User: The target is an N-terminal domain-containing protein from the Parcubacteria group.

Target sequence: MKQVKEVLVSPYRGSETTYEMVKEQIEARWGEECAEEFDPHTDAMPFSSWLAQGYVVKKGQKALKSVTFVEVKDENDKVVKKIRQTVNLFHKRQVEKMT

Starting antibody Fv, numbered sequentially along each chain: VH: QVQLVQSGAEVKKPGASVKVSCKASGYNVIYHYMNWVRQAPGQGLEWMGDINFRSGSTQYDKKFQGRVTMTRDTSISTAYMELSRLRSDDTAVYYCARSGGFSSRRKGFSVWGQGTTVTVSS VL: DIQMTQSPSFLSASVGDRVTITCRASQGISNKLAWYQQKPEKAPKRLIYAASKLYSGVPSRFSGSGSGTEFTLTISSLQPEDFATYYCQQNYSNLYTFGQGTKLEIK

Predicted structure:
């Protein structure tokens, strides 16, 4: 039986579909101007990514929903499967610096 | 803040070319289009074309096809419009204007440069 | 190509007046219409997108309506600073087109 490694793929890899999915939610919450200025590389990321940069999510904030693909690889690092997963992102408006 | 700053006024002779620059700041250019719009003295707005900052792909209005070239340099967040074989009726103010990427292309032009006056005279 | 026709081409009105400008498309464009204000010697400024949605910072006396082929821009109580030329723009197709403009003069 080949050993399979799960690899978490970033929710944003240049996909137009993922960008639009998140941008539509931003528009609904904070308006068109906020959505128009959205930078998917810096403005929304998972809680763990915010935490690694010294930020925490404010109390009561609801995640933005995105998707990522998790690659399932065999023992030779060959991709044998891609699994679509929902990812929770938080916008920079929803986080604050840890003191 | 989002800002588009264009190069200065140009005076050209018929048959020459002009290249106008538009430097963007305050946003990530690769998620947007840059449009070019001109306005002859006393006339209305005339869309010339656009460029996708990410891909460099362009679309031109048929009136300018063959004379206009739009380019960009993502490393300095700058778009360019070059118009060749200039005529006196190319005398106009040339604007760059940002439009959103993807679905936001349908929401008009959110930010405009200050305009560049190009005068073509003998 | 989608042609945009504005009417009137010129309009003269007094401060406090209600002003209406019409824009017609040569084919259906859903709500994919923007309105711009341009003052002399200045770049245009976006007022309205999606036919009726005001851009941030636009005074509430401006309103837009319409869908399909016929659209209106209304200024409910004209102010001295509203002297300008107004343009509609379709953004239904990737080959955008502007109306010819409506010059609004304040008496």
């Amino acid at each position: 039986m080949k050993q399979v490694k799960e690899v978490l793929v970033s929710p944003y890899r240049g996909s137009e579909t993922t960008y639009e999915m998140v941008k539509e939610q931003i528009e609904a919450r904070w308006g068109e101007e906020c959505a128009e200025e959205f930078d998917p590389h810096t403005d929304a990321m998972p809680f763990s990514s915010w935490l690694a940069q010294g930020y925490v999510v404010k109390k009561g904030q609801k995640a933005l929903k995105s998707v990522t693909f998790v690659e399932v690889k065999d023992e030779n690092d060959k991709v044998v499967k891609k699994i679509r997963q929902t990812v929770n992102l938080f916008h920079k408006r929803q986080v604050e610096k840890m003191t | 803040q989002v800002q588009l700053v264009q190069s200065g006024a140009e005076v050209k002779k018929p048959g020459a070319s002009v290249k106008v620059s538009c430097k963007a700041s305050g946003y990530n250019v690769i998620y947007h289009y840059m449009n070019w719009v001109r306005q002859a003295p006393g006339q209305g707005l005339e869309w010339m074309g656009d460029i996708n900052f990410r891909s460099g792909s362009t679309q031109y209005d048929k009136k300018f096809q063959g004379r206009v070239t739009m380019t960009r340099d993502t490393s300095i967040s700058t778009a360019y419009m070059e118009l060749s074989r200039l005529r006196s009726d190319d005398t106009a103010v040339y604007y760059c204007a940002r439009s959103g990427g993807f679905s936001s292309r349908r929401k008009g032009f959110s930010v405009w440069g200050q305009g560049t006056t190009v005068t073509v005279s003998s | 190509d989608i042609q945009m026709t504005q009417s009137p081409s010129f309009l003269s009105a007094s401060v406090g007046d209600r002003v209406t400008i019409t824009c017609r498309a040569s084919q259906g464009i859903s709500n994919k219409l923007a309105w711009y204000q341009q003052k002399p010697e200045k770049a245009p400024k976006r007022l309205i997108y999606a036919a009726s949605k005001l851009y941030s910072g636009v005074p509430s006396r401006f309103s837009g309506s319409g869908s399909g082929t016929e659209f209106t821009l209304t200024i409910s109580s004209l102010q001295p600073e509203d002297f300008a030329t107004y343009y509609c723009q379709q953004n239904y197709s990737n080959l955008y087109t502007f109306g010819q403009g409506t010059k609004l003069e304040i008496k």

All structures and outcomes here are computed predictions, unconfirmed by experiment.

Is the first mutation, heavy K107L, predicted to sacrifice binding strength?

Advisor: No, predicted strength improves, making this the current lead. In CDR-H3, heavy Lys107 forms a salt bridge with target Glu27 and rests against Glu32. Leucine gives up the bridge but lies against both Glu32 and Glu36, probably suiting the nonpolar stems of these glutamates. Light Lys53 also gains a salt bridge to target Glu32.

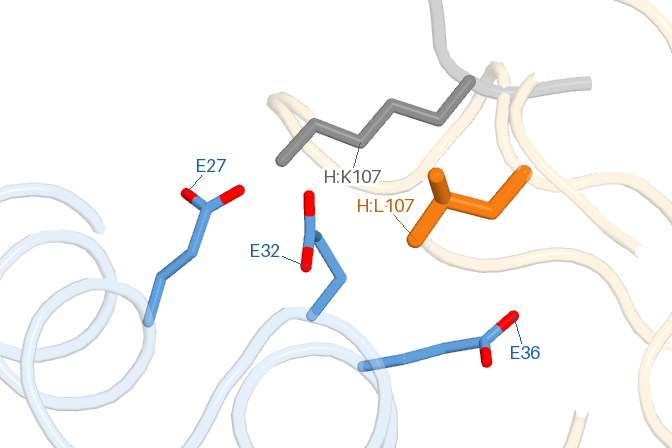
Heavy K107L, with the old side chain gray, the new one orange, and target Glu27, Glu32 and Glu36 blue. In every panel, a dashed line is a polar contact in that particular model; some don't hold up in repeat predictions, and the text doesn't count them.

User: True or false: heavy F102R weakens predicted binding.

Advisor: False; predicted binding barely shifts, and the lead stands. Heavy Phe102 in CDR-H3 sits against target Glu16, Tyr19 and Glu20, whereas arginine finds no lasting partner. A new salt bridge from heavy Arg106 to target Glu32 may compensate.

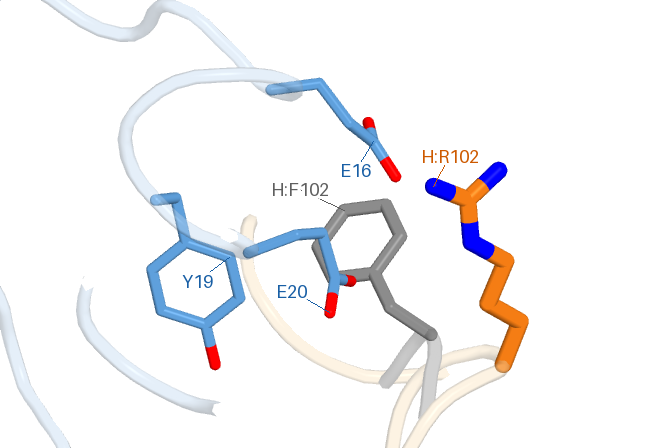
Heavy F102R beside target Glu16, Tyr19 and Glu20.

User: True or false: heavy L107T with light L95P strengthens modelled binding.

Advisor: False; modelled binding gets far weaker. Heavy Leu107 contacts target Glu32 and Glu36 in the lead, while light Leu95 in CDR-L3 has no consistent contact. The mutant cannot be placed reliably on the target, so its contacts are unknown, and neither mutation can be singled out.

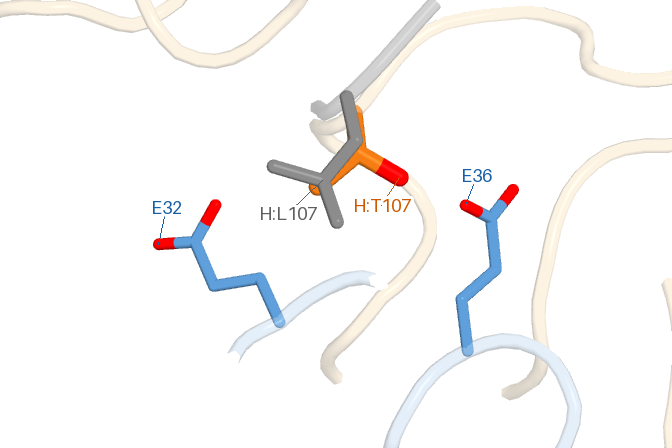
Heavy L107T with target Glu32 and Glu36.

User: Does heavy Y31H cost predicted binding strength?

Advisor: Yes, predicted strength drops. Heavy Tyr31 in CDR-H1 nestles against target Tyr19, Pro40 and His41, hydrogen-bonding to His41. Histidine contacts target Tyr12 and Pro40 instead, suggesting that its smaller ring fills this site less well.

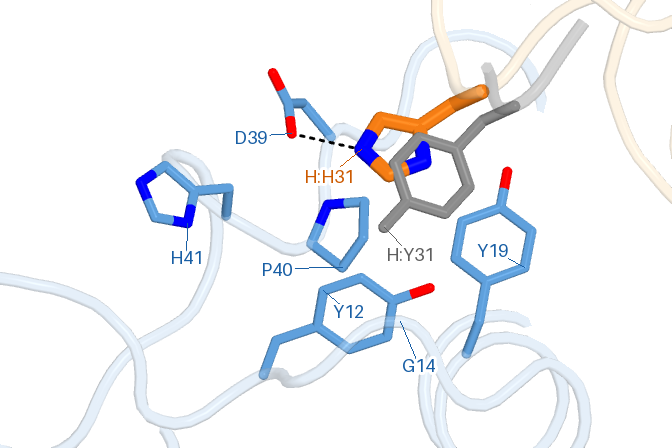
Heavy Y31H near target Tyr12, Tyr19, Pro40 and His41.

User: True or false: heavy Y31R makes a weaker binder in the predictions.

Advisor: True, it is predicted to be weaker. The antibody binds in a different pose, with arginine trading the tyrosine's contacts for hydrogen bonds to target Thr42 and the Glu37 backbone, plus a salt bridge to Asp43. Lost aromatic packing and the nearby positive charge of target Lys92 may outweigh these gains.

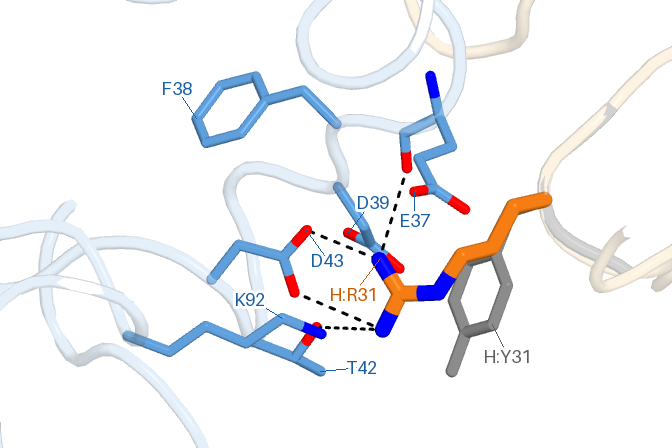
Heavy Y31R near target Glu37, Thr42, Asp43 and Lys92, with the old binder overlaid on the new pose.

User: True or false: heavy S103P improves computed binding.

Advisor: False; computed binding weakens. Heavy Ser103 in CDR-H3 hydrogen-bonds to target Glu20 through its backbone and side chain, while proline can donate neither bond and only grazes it. Heavy Gly101 and Ser104 also lose contacts, so proline may distort the loop.

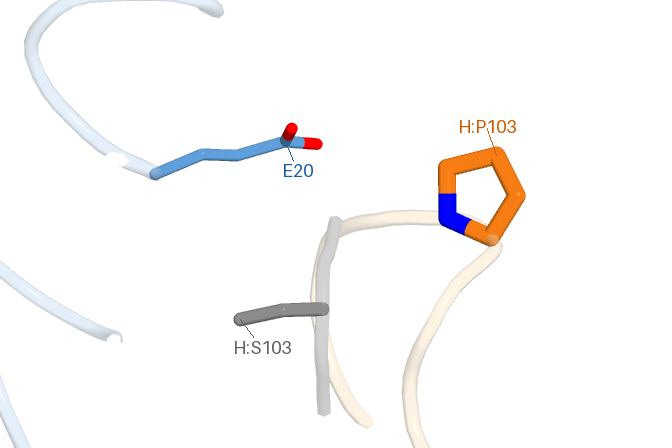
Heavy S103P beside target Glu20, with the old binder overlaid on the new pose.

User: Is heavy R98Y expected to sacrifice binding strength?

Advisor: Yes, a large loss is expected. Heavy Arg98, at the base of CDR-H3, forms a salt bridge with target Glu37 that neutral tyrosine cannot reproduce. That may explain the loss, though the mutant's pose is too uncertain to tell.

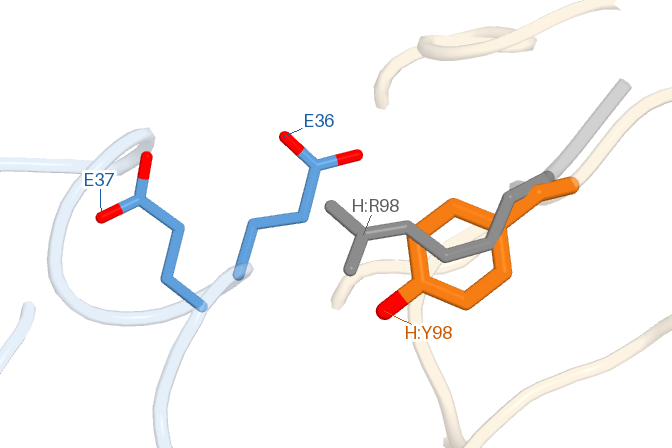
Heavy R98Y with target Glu36 and Glu37.

User: True or false: heavy S110D lowers predicted affinity.

Advisor: True, predicted affinity falls. Heavy Ser110 in CDR-H3 only brushes target Glu36. Aspartate presses against it, bringing a negative charge close to both Glu36 and Glu37, which probably repel it.

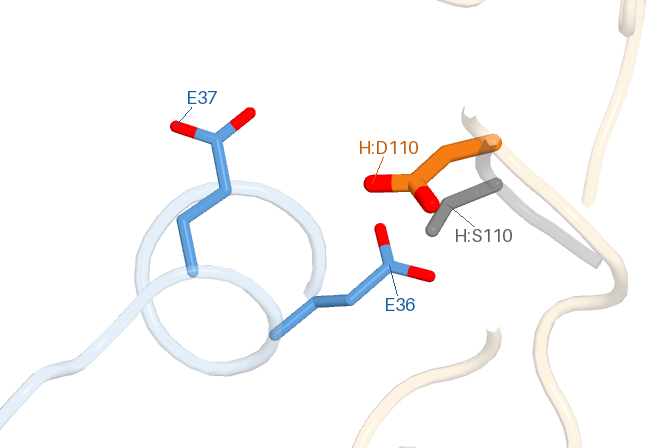
Heavy S110D beside target Glu36 and Glu37.

User: True or false: heavy S104A strengthens modelled binding.

Advisor: False; modelled binding gets weaker. Heavy Ser104 in CDR-H3 hydrogen-bonds to target Lys23 and leans on Glu36. Alanine keeps just a glancing contact with Lys23, suggesting that the hydroxyl matters.

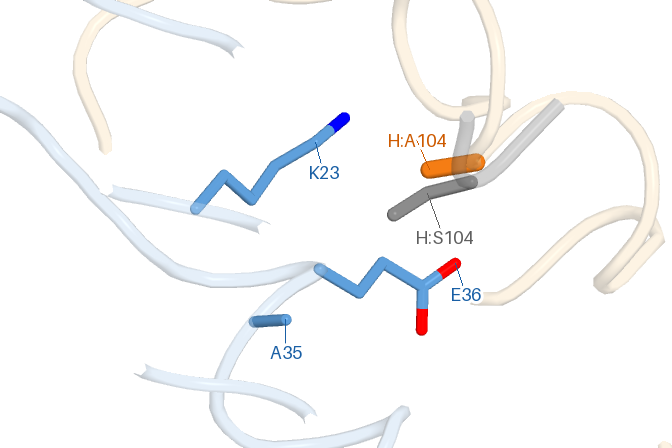
Heavy S104A near target Lys23, Ala35 and Glu36.

User: Does combining heavy G101Q with light K53N sacrifice predicted strength?

Advisor: No, predicted strength is preserved, and the current lead still carries only heavy K107L. In CDR-H3, glutamine keeps glycine's backbone hydrogen bond to target Lys23. In CDR-L2, asparagine loses lysine's salt bridge to target Glu32. Heavy Arg106 picks up that partner, perhaps compensating, although this step cannot separate the mutations' effects.

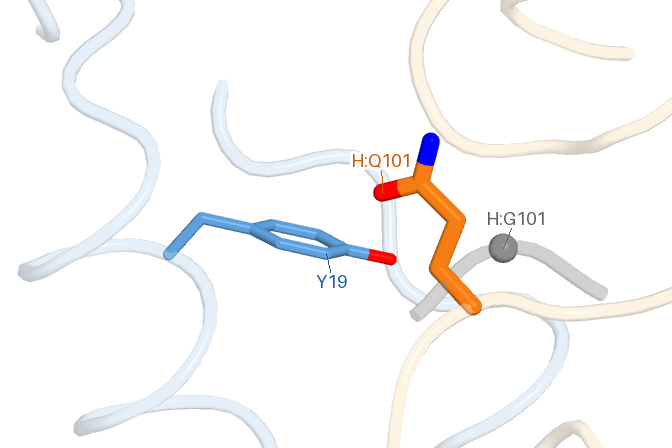
Heavy G101Q beside target Tyr19.

User: True or false: heavy G101R makes a weaker binder in the predictions.

Advisor: False, it is predicted to be stronger and becomes the current lead. The backbone hydrogen bond to target Lys23 gives way to a salt bridge with Glu16, which heavy Arg54 now also pairs with. This charge matching apparently outweighs the loss of heavy Ser103's hydrogen bonds to target Glu20.

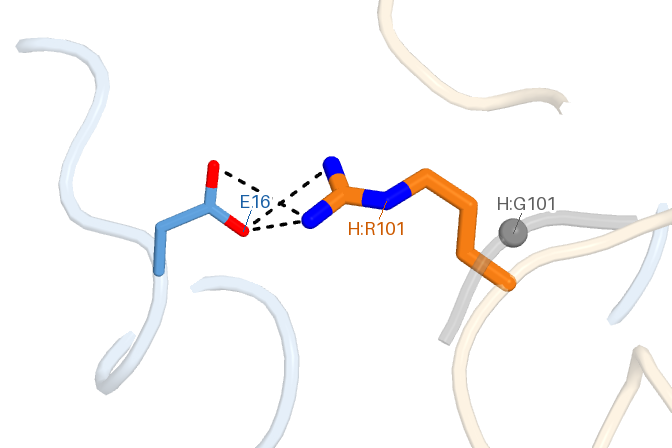
Heavy G101R beside target Glu16.

User: True or false: heavy L107R strengthens computed binding.

Advisor: False; computed binding is far weaker. Arginine forms salt bridges with target Glu27 and Glu32 but loses leucine's contact with Glu36. Hydrogen bonds from heavy Tyr31 to target His41 and heavy Arg54 to target Gly14 also disappear. Since leucine beats lysine too, nonpolar fit seems to matter more here than charge.

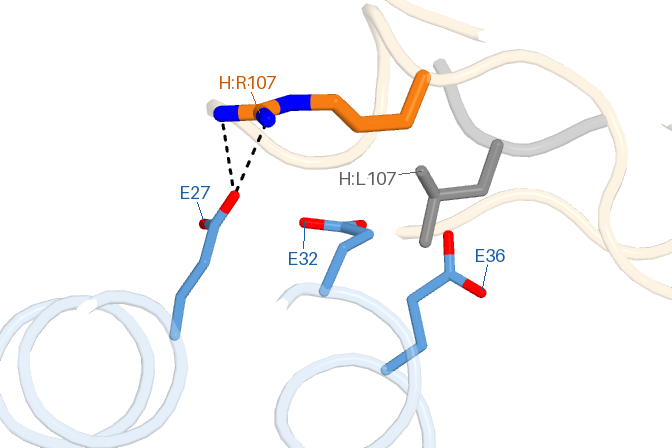
Heavy L107R with target Glu27, Glu32 and Glu36.

User: Does heavy H32Y with heavy S103R cost predicted binding strength?

Advisor: No, predicted strength improves, and both mutations join the current lead. In CDR-H1, heavy His32 scarcely reaches target Glu36, whereas the longer tyrosine hydrogen-bonds to its backbone. Heavy Ser103 only skims target Lys23 and Glu27, whereas arginine lies along Glu24 and forms a salt bridge with Glu27. Either mutation, or both, could supply the gain.

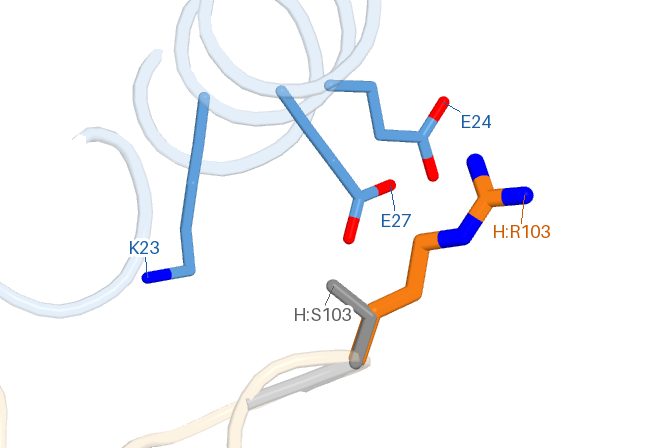
Heavy S103R near target Lys23, Glu24 and Glu27.

User: True or false: heavy F102G weakens modelled binding.

Advisor: True, modelled binding weakens. Heavy Phe102 now rests on target Tyr19 and Glu20, and glycine has no side chain to replace it. Heavy Arg54 and Arg103 also lose packing against target Glu16 and Glu24, respectively, so the ring may steady the surrounding interface.

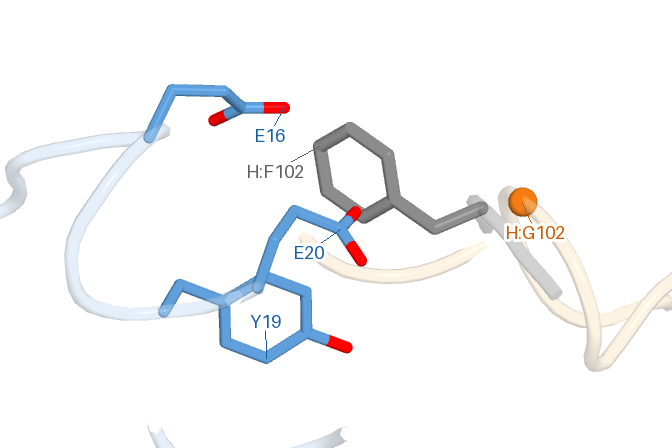
Heavy F102G with target Glu16, Tyr19 and Glu20.

User: True or false: heavy F102R strengthens predicted binding in the current lead.

Advisor: False; predicted binding gets weaker. Arginine keeps the contact with target Glu20 but loses Tyr19, and heavy Arg54 and Arg103 again lose packing. The same mutation is neutral in the second step, so its cost appears to depend on the residues around it.

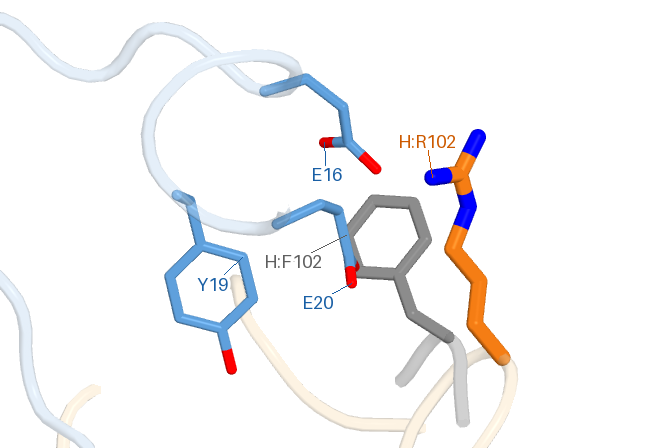
Heavy F102R near target Glu16, Tyr19 and Glu20.

User: Which design is best overall?

Advisor: The lead carrying heavy H32Y, G101R, S103R and K107L, with the light chain unchanged. It is predicted to bind far better than the start, with a confidently modelled interface.

Final sequence: VH: QVQLVQSGAEVKKPGASVKVSCKASGYNVIYYYMNWVRQAPGQGLEWMGDINFRSGSTQYDKKFQGRVTMTRDTSISTAYMELSRLRSDDTAVYYCARSGRFRSRRLGFSVWGQGTTVTVSS VL: DIQMTQSPSFLSASVGDRVTITCRASQGISNKLAWYQQKPEKAPKRLIYAASKLYSGVPSRFSGSGSGTEFTLTISSLQPEDFATYYCQQNYSNLYTFGQGTKLEIK

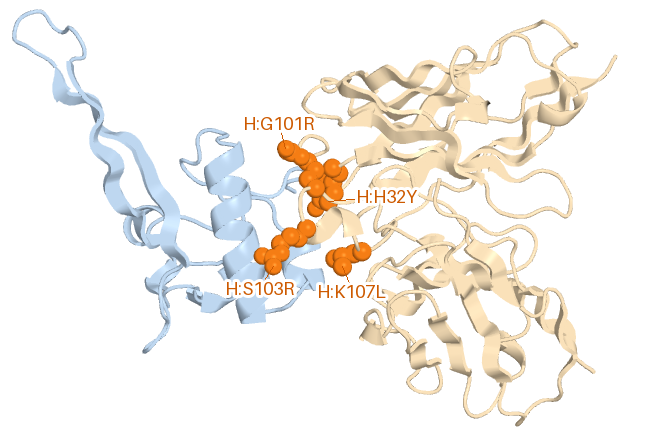
The final complex, with the target pale blue, the binder pale orange and the mutated side chains as orange spheres.

User: What does this target want from a binder?

Advisor: The predictions favor positive charges at particular places along its glutamate-rich helices: heavy Arg54 and Arg101 at target Glu16, heavy Arg98 at target Glu37, and light Arg46 and Lys53 at target Glu36 and Glu32. Heavy Arg103 at target Glu27 and heavy Tyr32 at the target Glu36 backbone are supported only as a pair.

They also favor aromatic rings at heavy 31 and 102 around target Tyr19, a small hydroxyl at heavy 104 for target Lys23, and nonpolar leucine at heavy 107. Light Tyr49, Tyr55 and Ser56 contact target Glu33, though no step varies them.

They disfavor an acid at heavy 110, proline at heavy 103, tyrosine at heavy 98, and arginine at heavy 31 or 107, where new salt bridges do not appear to repay the lost packing.